# Fitting a nanobody to a mixed hydrophobic and polar site on PhnH

A site that combines hydrophobic helices with charged loops poses a chemical problem. Covering nonpolar side chains is generally favorable, but stripping water from polar groups costs energy unless they find new partners. Such a site was the target here, on PhnH, a phosphonate C-P lyase system protein from Alphaproteobacteria. Every structure and binding effect described below was predicted by computation, not measured.

Target sequence: MDIGLDGGFADPVLQAQGSFRAIMDALANPGTPRQLVTPPSLHSSLPPGLASILLTLADHDTGLWLDDTLRADAGVLDFVNFHTGAGVVQEPGRAVFAFATGAAHLPRLDQFNLGTQEYPDRSTTIVLAVPALTGGERLITRGPGIKGHGHISPIGLLRDFVAQWSANRDLFPRGIDLLLVADGEVMGLPRSTRIEEGH

Starting nanobody (VHH): QVKLEESGGGLVQAGGSLRLSCAASGRTSSIILMGWFRQTPGKERELVAAISWRRGLTHYADSVKGRFTISRDNAKSTVYLQMNSLKPEDTAVYYCAALQKSPSELYWGPGTQVTVSS

Here is the predicted structure of the unmutated complex.
Amino acid sequence: MDIGLDGGFADPVLQAQGSFRAIMDALANPGTPRQLVTPPSLHSSLPPGLASILLTLADHDTGLWLDDTLRADAGVLDFVNFHTGAGVVQEPGRAVFAFATGAAHLPRLDQFNLGTQEYPDRSTTIVLAVPALTGGERLITRGPGIKGHGHISPIGLLRDFVAQWSANRDLFPRGIDLLLVADGEVMGLPRSTRIEEGH
Amino acid sequence: QVKLEESGGGLVQAGGSLRLSCAASGRTSSIILMGWFRQTPGKERELVAAISWRRGLTHYADSVKGRFTISRDNAKSTVYLQMNSLKPEDTAVYYCAALQKSPSELYWGPGTQVTVSS
Repeated sequence: MDIGLDGGFADPVLQAQGSFRAIMDALANPGTPRQLVTPPSLHSSLPPGLASILLTLADHDTGLWLDDTLRADAGVLDFVNFHTGAGVVQEPGRAVFAFATGAAHLPRLDQFNLGTQEYPDRSTTIVLAVPALTGGERLITRGPGIKGHGHISPIGLLRDFVAQWSANRDLFPRGIDLLLVADGEVMGLPRSTRIEEGH
Repeated sequence: QVKLEESGGGLVQAGGSLRLSCAASGRTSSIILMGWFRQTPGKERELVAAISWRRGLTHYADSVKGRFTISRDNAKSTVYLQMNSLKPEDTAVYYCAALQKSPSELYWGPGTQVTVSS
């Protein structure tokens, strides 16, 4: 029985299978957009691309931080509980995954779980909806999974993003990872990816 | 914190079969997904097959559906790729990959060469 808020999308197995590919591909090739399989738009504030990633990665053992827009939407909370059973945490520093509908709703990166010296890999992955993955200012990327160098140009990144990301990179192997989502696509920016202002 | 090691690659004639294995060690308790990528020179790594760790749900690239089967043995923390009806186009280095809850970064094995001769 589907008491959920899926709005007629009936096959979570097919959705999960498609999203496995997109997420693994995006992480294997940082900075390269990959097409998600997304549910139909629900009458809620949860963008379909974020819903797809949440359904793929979260389970009952997962602490989720949700931005103020998502937390205020009872439909979103019902969706999370019904499909994943994941617990919603109030503090960014307790999150395994953090979901935000826009950069204006996201705290600075260093407010999340950065990991510890003993367990640097117990940290937050931030899933951030942005207006577009291309068309913004050009940034240069380097690191694992990138031949030589690459570039990205997302629109709607956080204030002082390059500086915040540089600070995050300096914590390596601690730090957070970032997934950018727009128009049913996802782009991975693992903590190991270096990002610089472009020219 | 997860270490992956592939085995089972080699040279095979077209139409033949190979079975790849990937053993995971270290912090395997937080694995969400495991899978196989392949890469030919000058191209991006291509996802071939993936399996969800807890539920065993599978995904295959269109180019291998019906010929390849991914499976897992959670007790041994091992994933397998059975590759049947191999074609020269399947020639590549095959990499095992794992995604954990945190970090959201793929862990990679060193790769194993698969060569399919015509």

Numbering runs sequentially along each chain, rather than by an antibody scheme. At each step, a script changed the baseline, meaning the best design so far. The starting nanobody had no reliably predicted position on the target.

## 1. T58K and H59D

T58K and H59D were made together in CDR2, and predicted affinity rose sharply. The binder now had a defined placement, in which its D59 lay against target F20 and R21 and formed a salt bridge with the arginine. Binder K58 only grazed F20. The charge pair may have helped, but neither change was tested alone in this step, so neither can claim the gain. Both entered the baseline.

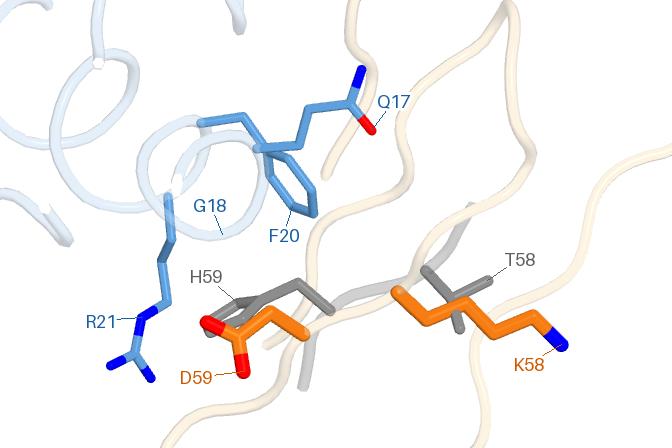
T58K and H59D near target Q17, F20 and R21, with old side chains gray, new ones orange and target residues blue. These views use one predicted model apiece and draw its polar contacts as dashes; only those that persist from model to model count as bonds in the text.

## 2. S104H

With S104H in CDR3, predicted affinity fell steeply. Serine had fitted against target L27, T125 and D177, hydrogen bonding to T125 and, through its own backbone, to D177. Histidine kept only the backbone bond. Elsewhere, binder L106 lost target M24, while binder R27 reached target Y119. The ring was probably too large for the space that serine occupied.

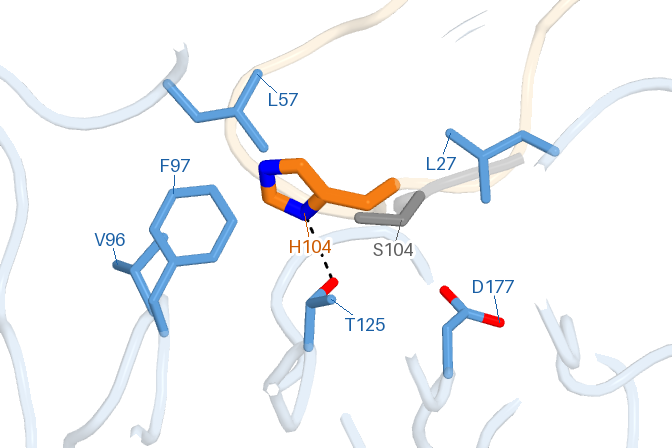
S104H beside target L27, T125 and D177.

## 3. R54S

Predicted affinity fell after R54S in CDR2. Arginine had made only glancing contact with target D59, and serine found no lasting partner, although the backbone of binder Q1 gained a hydrogen bond to target D121. The contacts explain little here, though losing a positive charge near an aspartate may have mattered. R54 was retained.

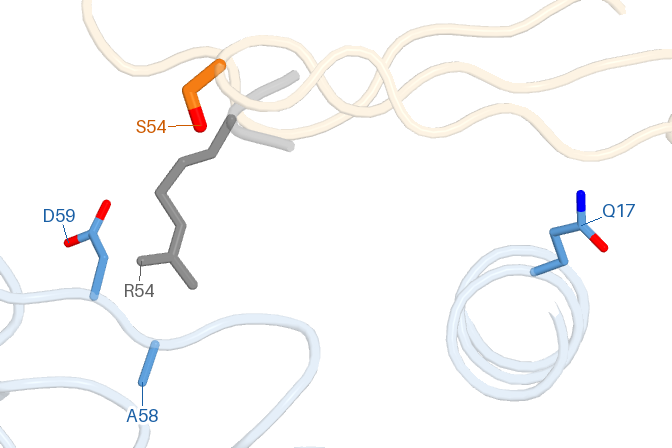
R54S with target Q17, A58 and D59.

## 4. L33K and E105H

Pairing L33K in CDR1 with E105H in CDR3 brought a large fall in predicted affinity. Binder L33 had covered target F20 and M24, while E105 had rested on target P190 and hydrogen bonded to S192. The altered binder could not be placed reliably. A lysine charge on a nonpolar patch could be costly, but its effect cannot be separated from that of the histidine.

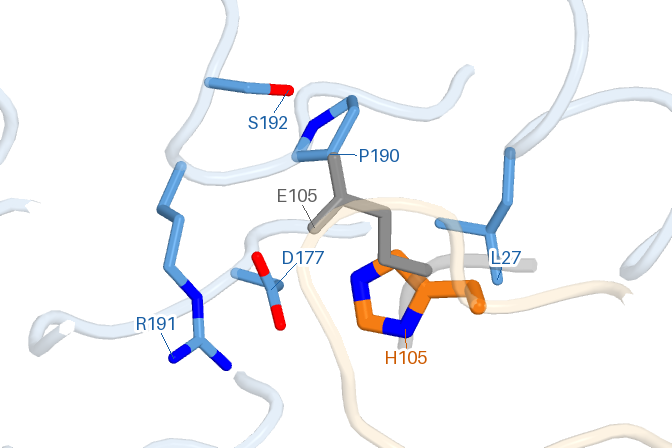
E105H near target D177, P190, R191 and S192.

## 5. L33I

The CDR1 change L33I sent predicted affinity far below the baseline. Isoleucine touched target F20 and M24 just as leucine had, so the contacts do not explain the loss. These side chains are isomers, but isoleucine branches next to the backbone, which may have spoiled the fit.

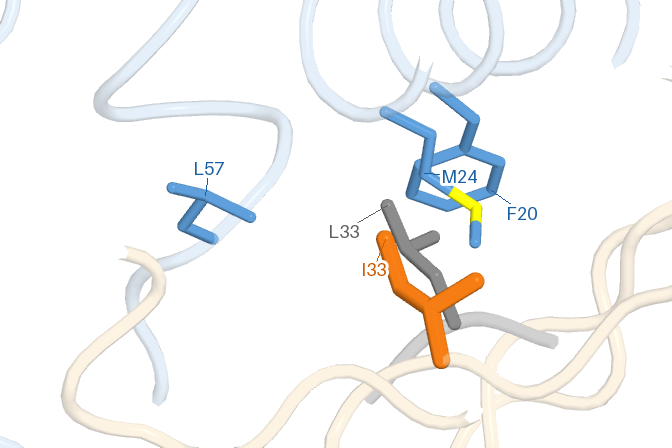
L33I facing target F20, M24 and L57.

## 6. L106I

L106I, in CDR3, made predicted affinity fall heavily. Leucine had lain across target M24, L27 and A28, a nonpolar stretch of helix. With isoleucine, no dependable arrangement of the complex emerged. Since size and hydrophobicity hardly changed, the likely cause was side-chain shape.

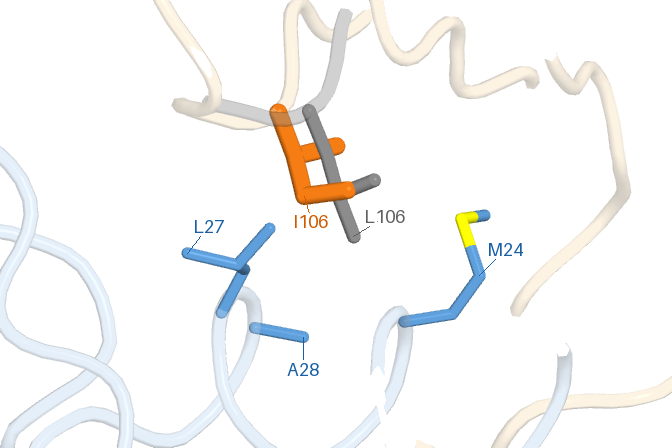
L106I alongside target M24, L27 and A28.

## 7. L99M

Predicted affinity held roughly steady with L99M in CDR3. Leucine had contacted target L27, and the longer, flexible methionine also reached target I23 and L57. Meanwhile, binder E105 came close to target D177, another negative charge, which may have offset the extra packing. A wider reach brought no clear benefit, and the baseline kept L99.

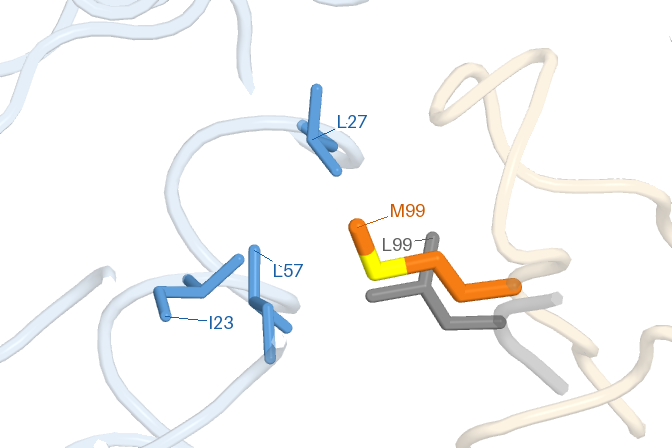
L99M among target I23, L27 and L57.

## 8. A97W

A97W, at the base of CDR3, produced a steep fall in predicted affinity. Alanine had just brushed target M24, and with tryptophan the binder's placement became uncertain. A marginal contact need not mean spare room: the bulky indole may have crowded the interface or the binder's own loop.

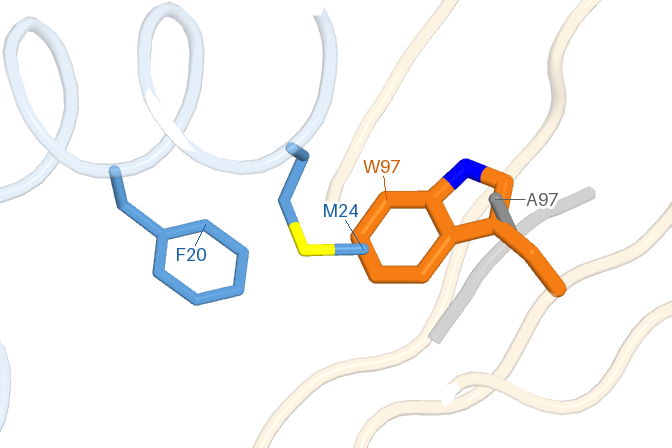
A97W near target F20 and M24.

## 9. L33V

When L33V was tried in CDR1, predicted affinity fell a long way. Valine preserved leucine's contacts with target F20 and M24, so these again gave no explanation. Valine shares isoleucine's branch next to the backbone, and together the two results suggest that this position needed leucine's shape as well as a nonpolar surface.

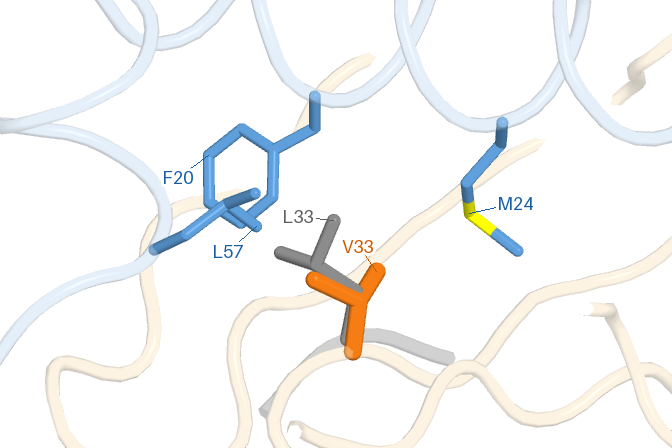
L33V facing target F20, M24 and L57.

## 10. R55D and E105F

R55D in CDR2 came with E105F in CDR3, and predicted affinity fell sharply. Binder R55 had skimmed target V13, L14 and Q17, whereas aspartate made no consistent contact. Phenylalanine leaned on target R191, giving up glutamate's contact with P190 and hydrogen bond to S192.

Binder S102 also lost its hydrogen bonds to target S123, and S104 now bonded to target T125 through its backbone instead of its side chain. Binder R27 gained contact with target R122. Disturbed CDR3 bonding is a plausible cause, although the charge reversal may have contributed.

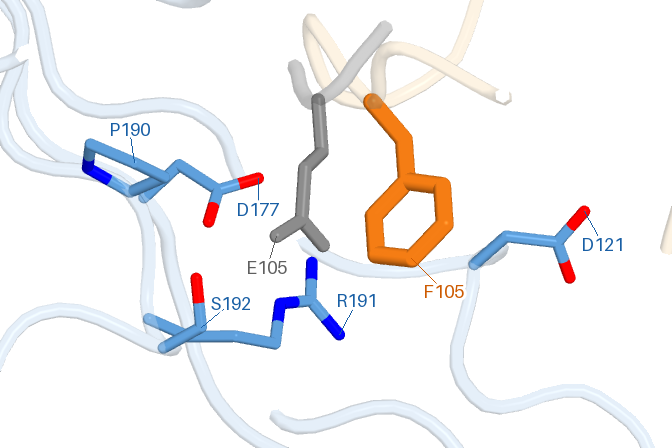
E105F beside target P190, R191 and S192.

## 11. S104Y and L106Q

Predicted affinity fell greatly with the CDR3 pair S104Y and L106Q, and the binder no longer had a trustworthy placement. Serine had bonded to target T125 and D177, and leucine had covered target M24, L27 and A28. Either added bulk at 104 or a differently shaped, polar side chain at 106 could have been responsible.

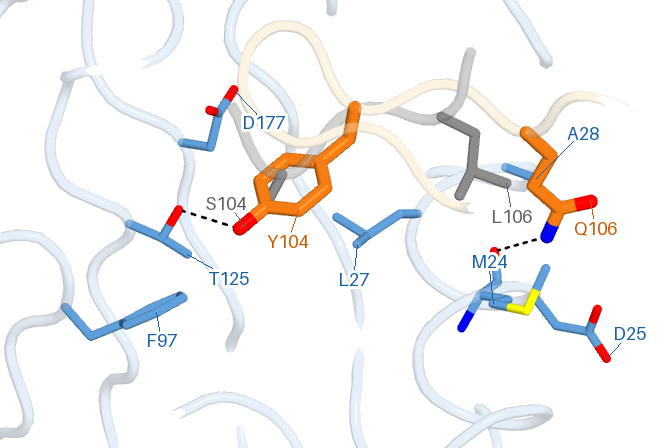
S104Y and L106Q with target M24, L27, A28, T125 and D177.

## 12. I32R

After I32R in CDR1, predicted affinity fell far. Arginine kept isoleucine's contact with target L57, bonded to that residue's backbone and reached target F97. Binder R27 and R54 also gained partners in target Y119 and H60, respectively. However, binder K101 lost its salt bridge to target D59. The added positive charge may have displaced the lysine, at a cost the new contacts did not repay.

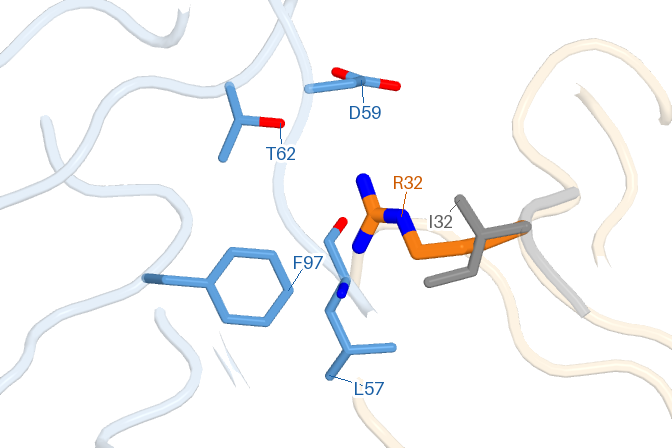
I32R near target L57, D59 and F97.

## 13. S52H

S52H in CDR2 made predicted affinity rise. Serine had sat against target F20, whereas histidine hydrogen bonded to the backbone of target T56. Binder R55 gained bonds to the target backbone at L55 and A58, and binder I32 reached target F97, although S104 lost contact with target L27. Supplying partners for the target's backbone probably helped. H52 joined the baseline.

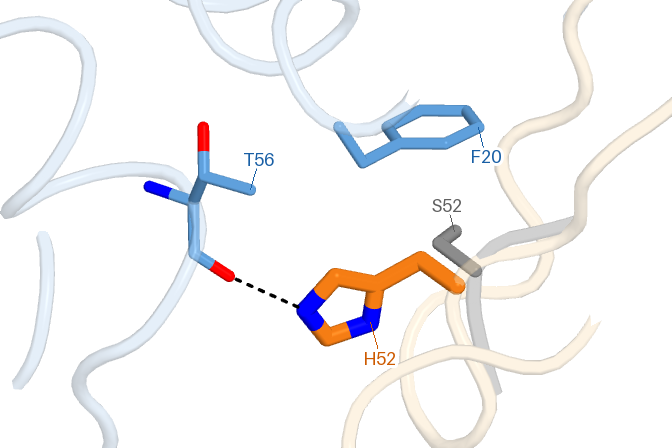
S52H beside target F20 and T56.

## 14. P103W

Predicted affinity rose with P103W in CDR3. Proline had touched target D121 and R191, and tryptophan kept both while extending to P120 and P173. Its broad ring probably suited the nonpolar faces of these target prolines. Binder S102 traded a bond to the backbone of target D121 for one to S123 and contact with R122, while binder R27 took up a bond to the D121 backbone. W103 was carried forward.

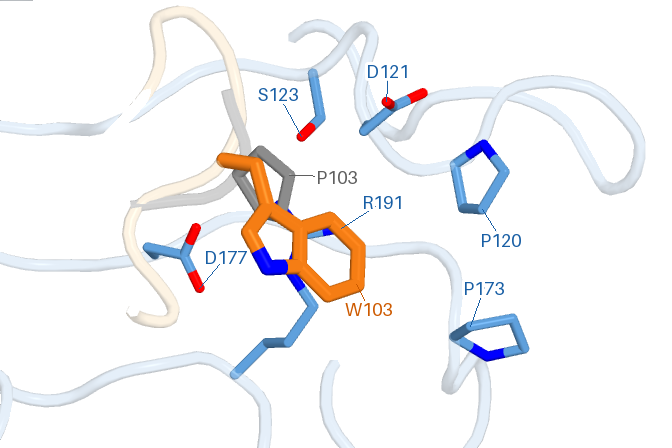
P103W among target P120, D121, P173 and R191.

## 15. D59S

D59S in the binder's CDR2 left predicted affinity about the same. Serine gave up the salt bridge to target R21, stayed against F20, and touched Q17 and bonded to its backbone. The backbone of binder K58 also bonded to Q17, while binder R55 lost contact with it. The salt bridge therefore seemed replaceable, perhaps because the new bonds compensated. The baseline kept aspartate.

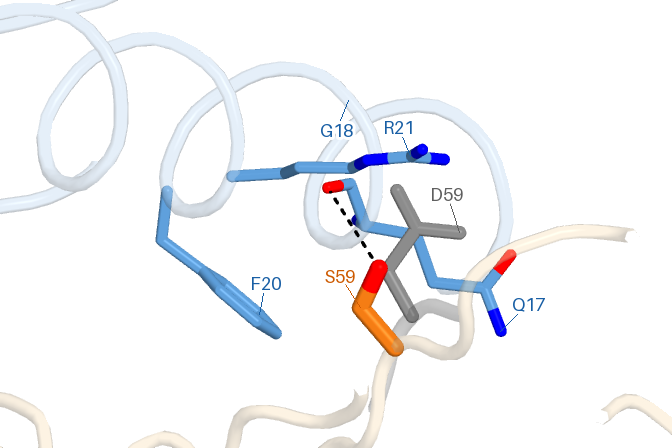
Binder D59S near target Q17, F20 and R21.

## 16. K101P

A large fall in predicted affinity followed K101P in CDR3. Lysine's salt bridge to target D59 gave way to proline's contact with target F97. Binder S102 regained its bond to the backbone of target D121, and the K58 and R55 contacts with target Q17 shifted as in step 15. Losing the charge pair probably hurt, though proline may also have constrained the loop.

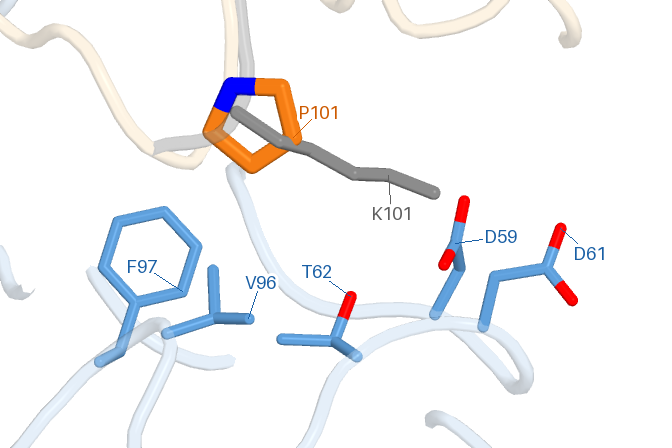
K101P with target D59, V96 and F97.

## 17. K101R

With K101R in CDR3, predicted affinity was essentially unchanged. Arginine preserved the salt bridge to target D59 and added contact with V96, while binder L57 reached target L14. Set beside the proline result, this suggests that either long, positive side chain could serve here. Lysine remained in the baseline.

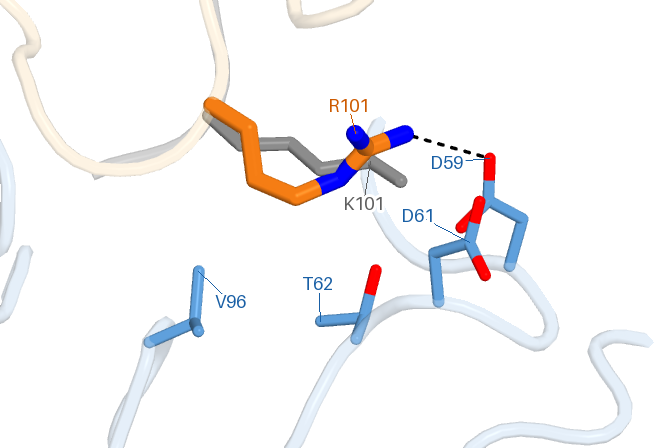
K101R with target D59, D61 and V96.

## 18. R27Q

R27Q in CDR1 made little difference to predicted affinity. Arginine had formed a salt bridge with target D121 and bonded to its backbone, but had also sat near the positive target R122. Glutamine scarcely reached D121. Attraction and repulsion may have been removed in similar measure, and R27 stayed.

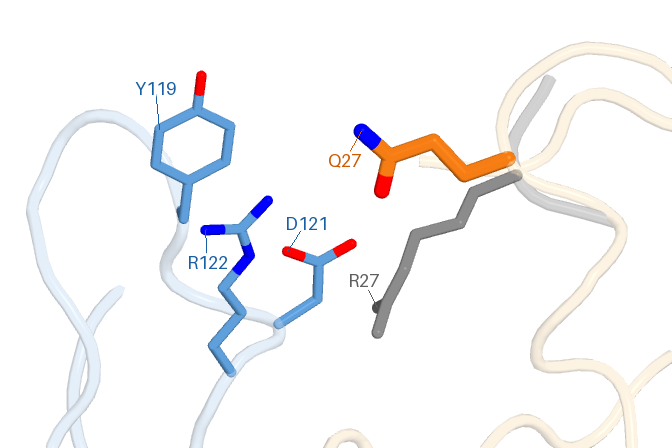
R27Q near target Y119, D121 and R122.

## What this target wants from a binder

The best design carried T58K, H59D, S52H and P103W. Its predicted affinity was far above that of the start, and its interface was modelled with confidence.

Final sequence: QVKLEESGGGLVQAGGSLRLSCAASGRTSSIILMGWFRQTPGKERELVAAIHWRRGLKDYADSVKGRFTISRDNAKSTVYLQMNSLKPEDTAVYYCAALQKSWSELYWGPGTQVTVSS

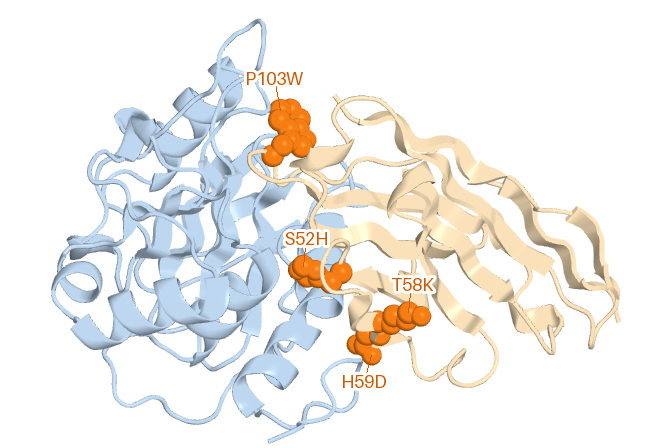
The final complex, with the target pale blue, the binder pale orange and the side chains changed by S52H, T58K, H59D and P103W as orange spheres.

The predictions favored precisely shaped nonpolar cover for target F20, M24, L27 and A28. Binder L33 and L106 supplied it, alongside F37, L99 and W108. Position 99 accepted methionine, but even isoleucine was a poor substitute at 33 or 106.

In CDR3, they favored a positive side chain at 101 facing target D59, a broad aromatic ring at 103 against target P120 and P173, and a small hydrogen-bonding serine at 104 beside target T125 and D177. Binder S102 and E105 added bonds to target S123 and S192, respectively. In CDR2, they favored histidine at 52 reaching the target backbone, arginine at 54 near target D59, and K58 together with aspartate or serine at 59.

The changes to avoid, by these predictions, were bulk at binder positions 97 and 104, branching next to the backbone at 33 and 106, arginine at 32 and proline at 101. Extra contacts alone were a poor guide to predicted affinity: side-chain shape and the interactions given up in exchange also appeared to matter.